# Mutations in an antibody Fv modelled against a ChrR-like cupin

The starting design is an antibody Fv set against a bacterial ChrR-like cupin domain-containing protein. All structures and outcomes here come from computational prediction, with nothing measured in a laboratory.

Target: MKEGWFVGDFEPTAYRTPAAEVCFKHHAKGEAWATHYHAMATEINLVVRGTMRANGQEFREGDIFVVDPGEVIAPEFLSDCELVVVKVPSLPGDKYPA

Starting design: VH: QVQLVESGPGLVQPSQSLSITCTVSGFSLAKAIIHWVRQSPGKGLEWLGVIYVGGYIEYNAAFISRLSITKDNSKSQVFFKMNSLQPNDTAVYYCDRVGLGPVRDVYWGQGTLVTVSA VL: DVLMTQSPLSLPVSLGDQASISCRSSQTVLDDDGVNHVEWYLQKPGQSPKLLIYKASLRTYGVPDRFSGSGSGTDFTLKISRVEAEDLGVYYCFQNLHLPYTFGGGTKLEIK

Predicted starting complex, target first:
Amino acid sequence: MKEGWFVGDFEPTAYRTPAAEVCFKHHAKGEAWATHYHAMATEINLVVRGTMRANGQEFREGDIFVVDPGEVIAPEFLSDCELVVVKVPSLPGDKYPA
Amino acid sequence: QVQLVESGPGLVQPSQSLSITCTVSGFSLAKAIIHWVRQSPGKGLEWLGVIYVGGYIEYNAAFISRLSITKDNSKSQVFFKMNSLQPNDTAVYYCDRVGLGPVRDVYWGQGTLVTVSA
Amino acid sequence: DVLMTQSPLSLPVSLGDQASISCRSSQTVLDDDGVNHVEWYLQKPGQSPKLLIYKASLRTYGVPDRFSGSGSGTDFTLKISRVEAEDLGVYYCFQNLHLPYTFGGGTKLEIK
């Protein structure tokens, strides 16, 4: 279940589907996150507000970046950030520490 | 078969630099995550840093001022360099490989003992 | 740094006993997607550590089902239902959510 996840193959949800998972995430400036990967899902990130860096590249409001299966992502939040995250398909548990 | 072999100098004088090479086989280094960890009687296991698939690096902040990790994918080698060694840096140094499949899979090398003389 | 506190430090057992090892983290290691970033390793004498459990409760390849992990957030347990001679050694818990990643101090499983 979860915080900010509102579409996907889980309960509770606003719309249940195995096709995709969608969430809205808030991250504080400087929030440290463990680097992770997805074995099977593609993750698509829209920066709604703020500035972040991932794997040395900077992203700002309106930017979109994609993380392929097996690709490692190490996010760094340069300001408070709000993101919409889409994973295709919806595979609960498809998140692994790097 | 996945293998990692750490090759280091054995003995280092105080204030000198340590260089260790992790030579890998049985997988593509270009598609692997490599961590460095050391183990000492006084401090147990300590995580030192990681080099990710695309070459992005994270260091333990306690070591970042004197530690450098690099790799050469074509040679299947990861390079660990630490400056300004002191006696309390005496430890067994390991590299380990994390696989990227749906079952977490971590293989450690045998480690190399590095002694910093007093 | 997140402190990983193991208990007991030494656990003497007879072969066939159940063993239980505790690990407590100074901060939650449960992420915002409900994944606990805790691993358990076994280091046998003269060997490097070997992964047993990841995500607090999942066994990696080749690990027998007598090993089970449980817990969430800050409190974690590794259980061995019937200890065998090959299980002897030092067990470490490890968190990989918060940089720097940190290990527990170890629990030595030994014959009494």

Numbering runs sequentially along each chain. Heavy CDR3 lies along target Tyr37 and Ala39 and reaches the terminal stretch from Tyr96 to Ala98. Heavy CDR1 and CDR2 cover target Thr35, Val72 and Ala98, while aspartates in light CDR1 face target Lys25 and Lys95. Each candidate is made from, and compared with, the baseline, meaning the best design so far.

## Tryptophan in place of heavy Ile33, phenylalanine in place of heavy His35

This candidate ranks lower than the starting design. Heavy Ile33 rests against target Val72 and Ala98, and heavy His35 hydrogen-bonds to the Ala98 backbone. The mutated Fv cannot be placed reliably. Crowding by tryptophan or phenylalanine's inability to make that bond could be responsible.

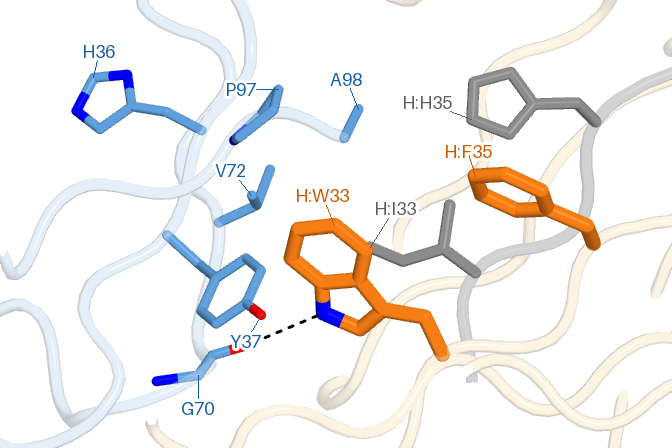
Tryptophan and phenylalanine in place of heavy Ile33 and His35 near target Val72 and Ala98, with old side chains gray, new ones orange and target residues blue. Dashes in these pictures mark polar contacts in a single prediction; the text counts only contacts that most of the models share.

## Glycine in place of heavy Val103

The glycine variant is predicted to bind more tightly and becomes the baseline. Valine has no consistent target contact, whereas the glycine backbone hydrogen-bonds to target Tyr96. Heavy Pro102 gives up its own bond to that residue, and light Asp32 leaves target Trp33. Glycine's flexibility may let CDR3 settle more comfortably.

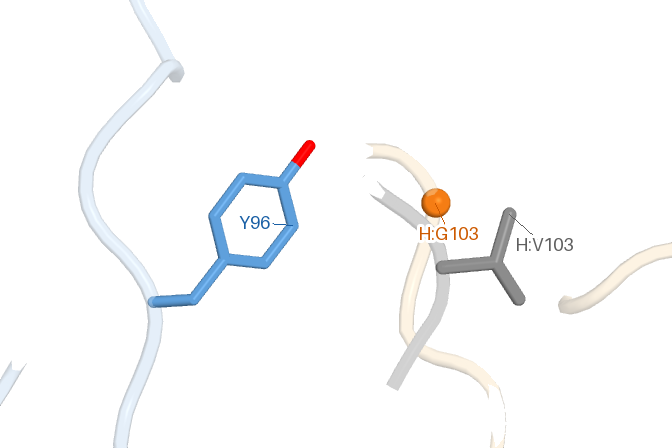
Glycine in place of heavy Val103, with target Tyr96.

## Leucine in place of heavy Pro102, isoleucine in place of light Glu39

Binding becomes much less likely, by the model. Heavy Pro102 lies against target Ala39, and light Glu39 only grazes target Pro97. With no dependable arrangement for the new complex, the contacts cannot show which mutation does the damage.

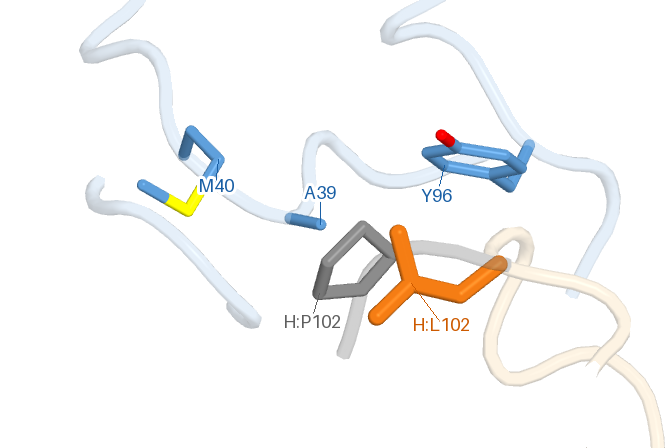
Leucine in place of heavy Pro102, with target Ala39, Met40 and Tyr96.

## Phenylalanine in place of light His37, glutamate in place of light Leu58

The pair ranks higher, and both mutations are carried forward. Light His37 touches target Pro97; phenylalanine keeps that contact and adds target Ala34, while light Asp32 returns to target Trp33. A nonpolar ring plausibly suits this alanine and proline surface. Light position 58 stays clear of the target, though an indirect contribution remains possible.

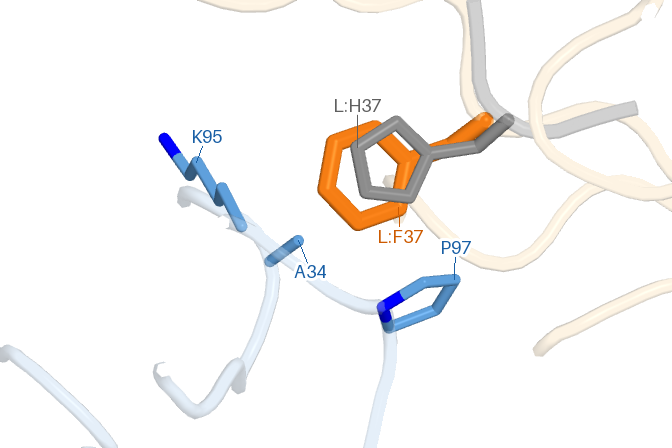
Phenylalanine in place of light His37, with target Ala34, Lys95 and Pro97.

## Proline in place of heavy Gly101

Predicted binding is much weaker. The glycine backbone hydrogen-bonds to target Tyr37, whereas proline only leans on Tyr37 and Ala39. Heavy Gly99 also loses its bond to Tyr37, and heavy Leu100 leaves target Tyr37 and Gly70, although light Lys55 gains target Pro97. Proline's rigid ring and missing amide hydrogen probably disrupt this stretch of CDR3.

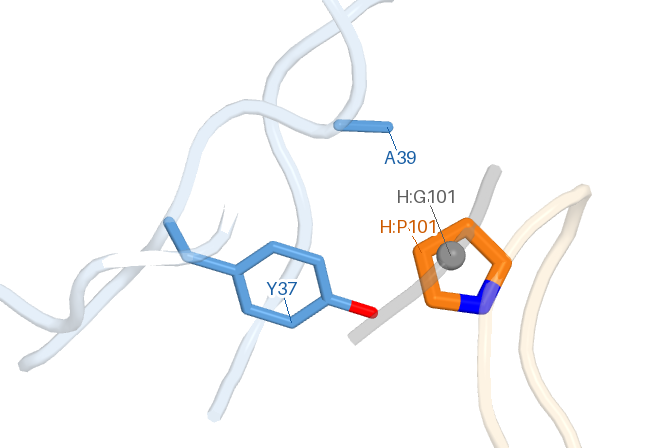
Proline in place of heavy Gly101, with target Tyr37 and Ala39.

## Phenylalanine in place of both heavy Tyr52 and heavy Leu100

This candidate falls far below the baseline in rank. Heavy Phe52 keeps the tyrosine's contacts with target Thr35, Val72 and Ala98, and heavy Phe100 adds Val72 to the leucine's Tyr37 and Gly70. However, heavy Gly101 loses its bond to target Tyr37, and light-chain contacts around target Ala34 rearrange. The bulkier residue may displace CDR3, but neither mutation is tested alone.

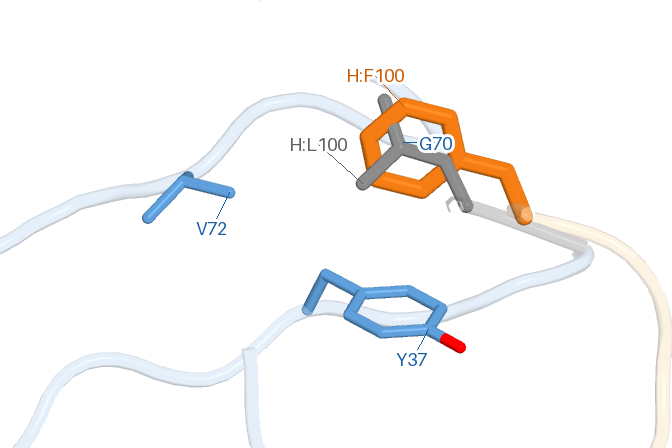
Phenylalanine in place of heavy Leu100, with target Tyr37, Gly70 and Val72.

## Valine in place of heavy Ile33, methionine in place of heavy Gly101

The model makes this pair less likely to bind. The shorter valine hardly reaches target Val72 and Ala98, which isoleucine covers, while methionine preserves the backbone bond to target Tyr37. Nearby heavy residues pick up contacts with target Met40, Val72 and Ala98. Looser packing at heavy position 33 or lost flexibility at 101 may outweigh those gains.

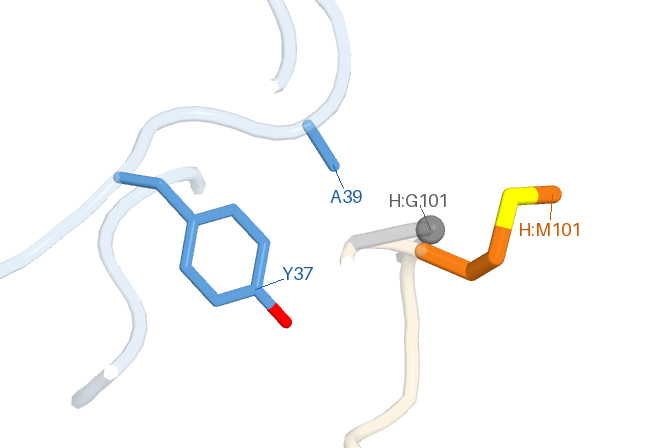
Methionine in place of heavy Gly101, with target Tyr37 and Ala39.

## Alanine in place of heavy Leu100, tryptophan in place of light Tyr54

Together these mutations rank lower. Alanine retains the leucine's contact with target Gly70 but loses Tyr37. Tryptophan, in the light framework, adds target Pro97 to the tyrosine's contact with Tyr96. Meanwhile, heavy Gly103 loses its bond to Tyr96 and light Lys55 moves off it, so either mutation could be unsettling the fit.

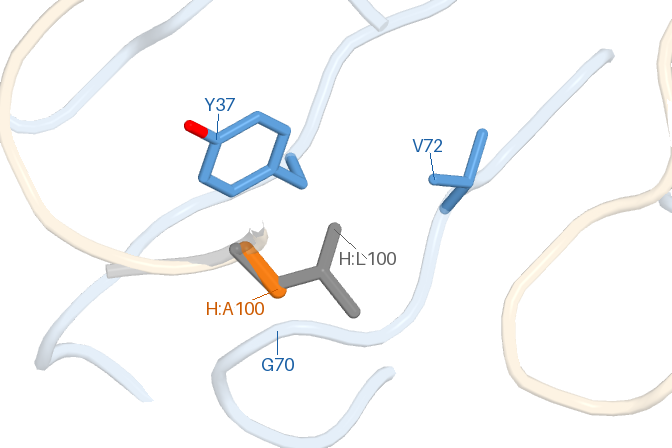
Alanine in place of heavy Leu100, with target Tyr37, Gly70 and Val72.

## Glutamate in place of heavy Pro102

The ranking is essentially unchanged, and the baseline keeps proline. Glutamate touches target Ala39 as proline does and extends to Met40. The proline ring therefore seems dispensable, though the extra reach brings no evident benefit.

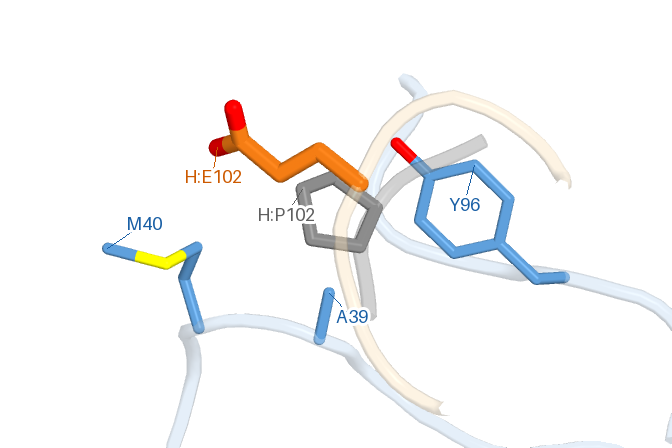
Glutamate in place of heavy Pro102, with target Ala39, Met40 and Tyr96.

## Phenylalanine in place of heavy Tyr56, leucine in place of heavy Glu58

Predicted binding stays about level, so neither mutation is kept. Phenylalanine sits against target Ala74, which tyrosine only brushes, while leucine forfeits the glutamate's hydrogen bond to target Thr35. The effects may cancel, or this edge of heavy CDR2 may matter little.

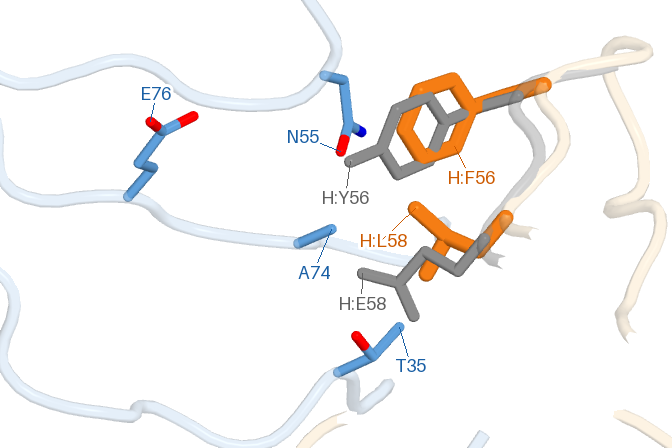
Phenylalanine and leucine in place of heavy Tyr56 and Glu58, with target Thr35 and Ala74.

## Glutamate in place of light Leu97

This candidate ranks alongside the baseline and is set aside. In light CDR3, leucine contacts target Trp33 and Ala34. Glutamate stays against Trp33 and makes a backbone-to-backbone hydrogen bond with Ala34, but light Asp32 loses its salt bridge to target Lys25. The gain and loss may balance.

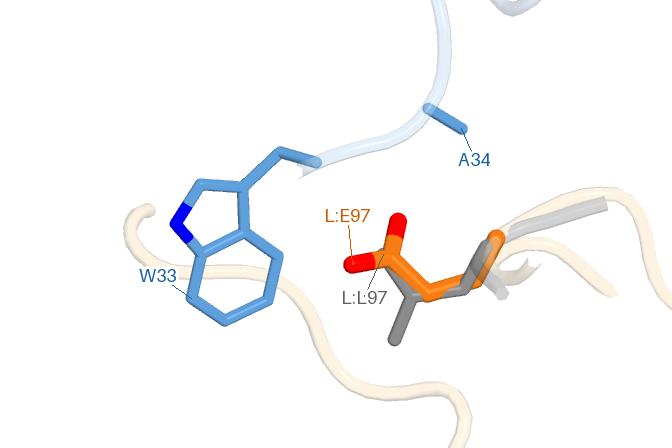
Glutamate in place of light Leu97, with target Trp33 and Ala34.

## Valine in place of light Leu30, glycine in place of light Asp32

Tighter binding is predicted, and both mutations enter the baseline. Valine loses the leucine's faint contact with target Trp33. Glycine gives up the aspartate's salt bridges to target Lys25 and Lys95 and its contacts with His27 and Trp33, but keeps the backbone bond to Lys25. Light Asp33 now lies against Trp33. The contacts alone hardly explain the gain; a more flexible loop with less crowded negative charge may position the remaining aspartates better.

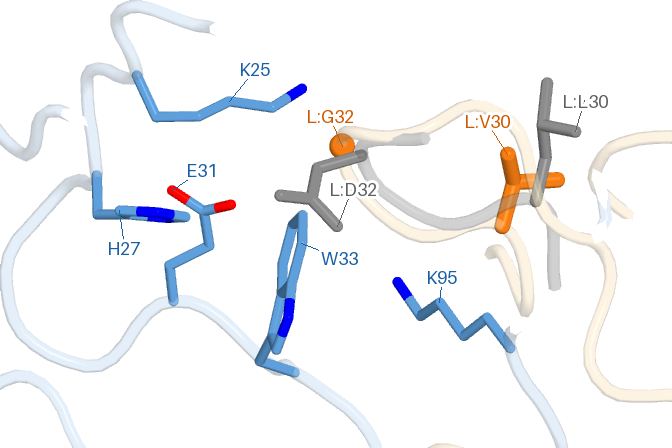
Valine and glycine in place of light Leu30 and Asp32, with target Lys25, His27, Trp33 and Lys95.

## Asparagine in place of heavy Glu58, isoleucine in place of light Leu97

The candidate is about as likely to bind as the baseline, by the model, and is not adopted. Heavy Glu58 now only skims target Thr35 and Ala74, and asparagine skims Thr35. Isoleucine keeps the leucine's contacts with target Ala32 and Ala34 but loses Trp33, while heavy Tyr52 leaves target Ala98. These contacts appear to have some slack.

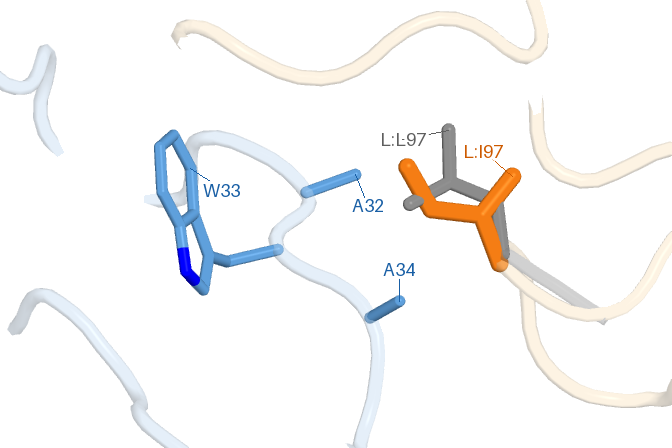
Isoleucine in place of light Leu97, with target Ala32, Trp33 and Ala34.

## Arginine in place of heavy Tyr52, threonine in place of heavy Tyr56

The rank hardly moves, and both tyrosines stay. Arginine covers target Thr35, Val72 and Ala98 as tyrosine does, and adds a hydrogen bond to the Ala98 backbone. Threonine loses a marginal contact with target Ala74, while heavy Val53 gains Val72. Arginine's long aliphatic stem can apparently stand in for the ring.

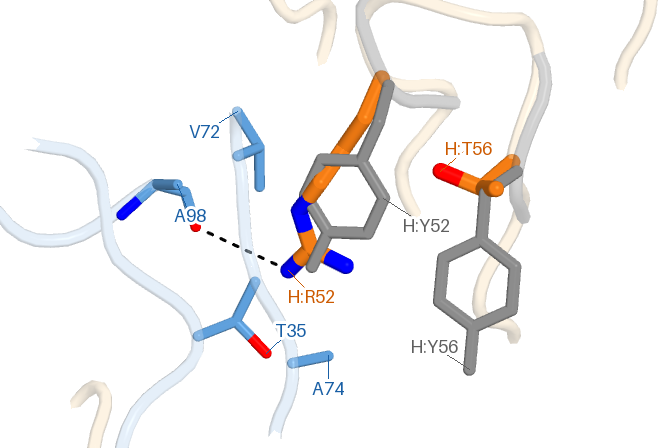
Arginine and threonine in place of heavy Tyr52 and Tyr56, with target Thr35, Val72, Ala74 and Ala98.

## Isoleucine in place of heavy Arg104, valine in place of light Leu97

This pair is predicted to bind far more weakly. Heavy Arg104 lies along target Pro97 and hydrogen-bonds to its backbone, while light Leu97 covers target Ala32, Trp33 and Ala34. The mutated complex has no reliable geometry. Since light position 97 tolerates other replacements, losing arginine's reach and hydrogen bond is the likelier cause, though unproven.

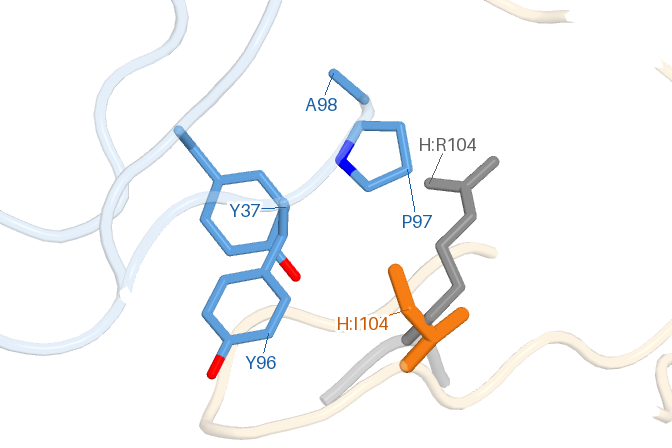
Isoleucine in place of heavy Arg104, with target Tyr96, Pro97 and Ala98.

## Arginine in place of heavy Gly101, serine in place of light Asp31

The candidate ranks far lower. Arginine loses the glycine's backbone bond to target Tyr37 and makes only glancing contacts. Serine loses the aspartate's contact with target Trp33 and its salt bridge to Lys95. Light Gly32 and Asp33 also let go of target Lys25, and Asp33 of Trp5. Both regions loosen, so the blame cannot be divided.

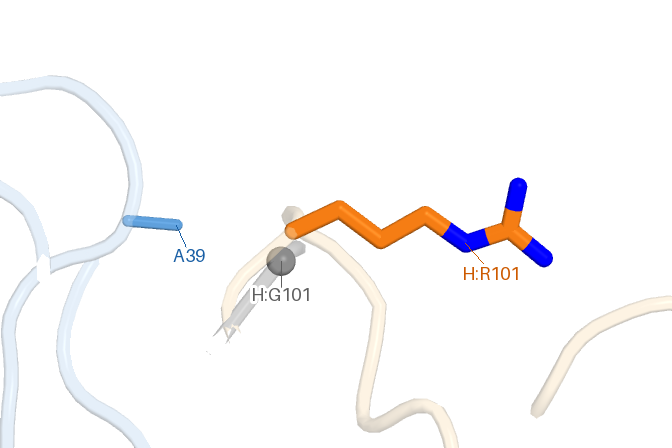
Arginine in place of heavy Gly101, with target Ala39.

## The resulting design

The best design carries heavy Gly103 and light Val30, Gly32, Phe37 and Glu58. It ranks far higher than the start, and its interface is predicted with confidence.

Final design: VH: QVQLVESGPGLVQPSQSLSITCTVSGFSLAKAIIHWVRQSPGKGLEWLGVIYVGGYIEYNAAFISRLSITKDNSKSQVFFKMNSLQPNDTAVYYCDRVGLGPGRDVYWGQGTLVTVSA VL: DVLMTQSPLSLPVSLGDQASISCRSSQTVVDGDGVNFVEWYLQKPGQSPKLLIYKASERTYGVPDRFSGSGSGTDFTLKISRVEAEDLGVYYCFQNLHLPYTFGGGTKLEIK

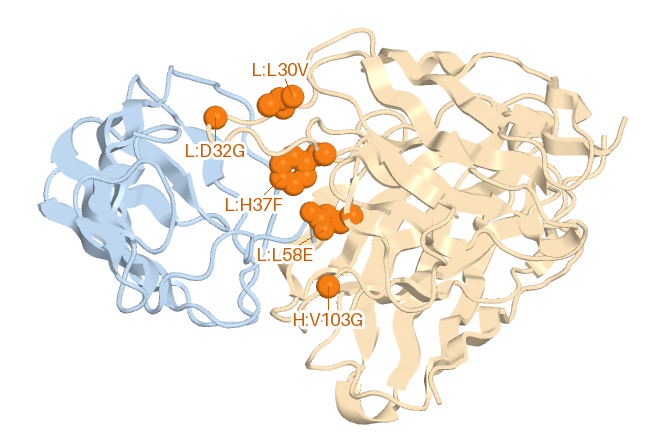
The whole final complex, with the target pale blue, the binder pale orange and side chains that differ from the start as orange spheres.

## What the predictions favor

Against target Tyr37 and Tyr96, the predictions favor a heavy CDR3 that bonds through its backbone, with glycine at 99, 101 and 103. Every candidate replacing heavy Gly101 ranks lower, although only proline is tested alone. Medium-sized nonpolar residues at heavy 33 and 100 appear to suit target Val72 and Tyr37, respectively, since paired mutations that enlarge or shrink them rank lower.

At the target's terminus, the favored arrangement keeps heavy His35 and Arg104 bonding to the backbones of Ala98 and Pro97, with light Phe37 spanning Ala34 and Pro97. Target Lys25 and Lys95 are met by aspartates at light 31 and 33, with glycine preferred between them when light 30 is valine.

Heavy 52, 56, 58 and 102 and light 97 accept some replacements without predicted gain. The changes to avoid are those that stiffen heavy CDR3 at Gly101, crowd its contact with target Tyr37, or remove the polar groups holding the target's terminal backbone.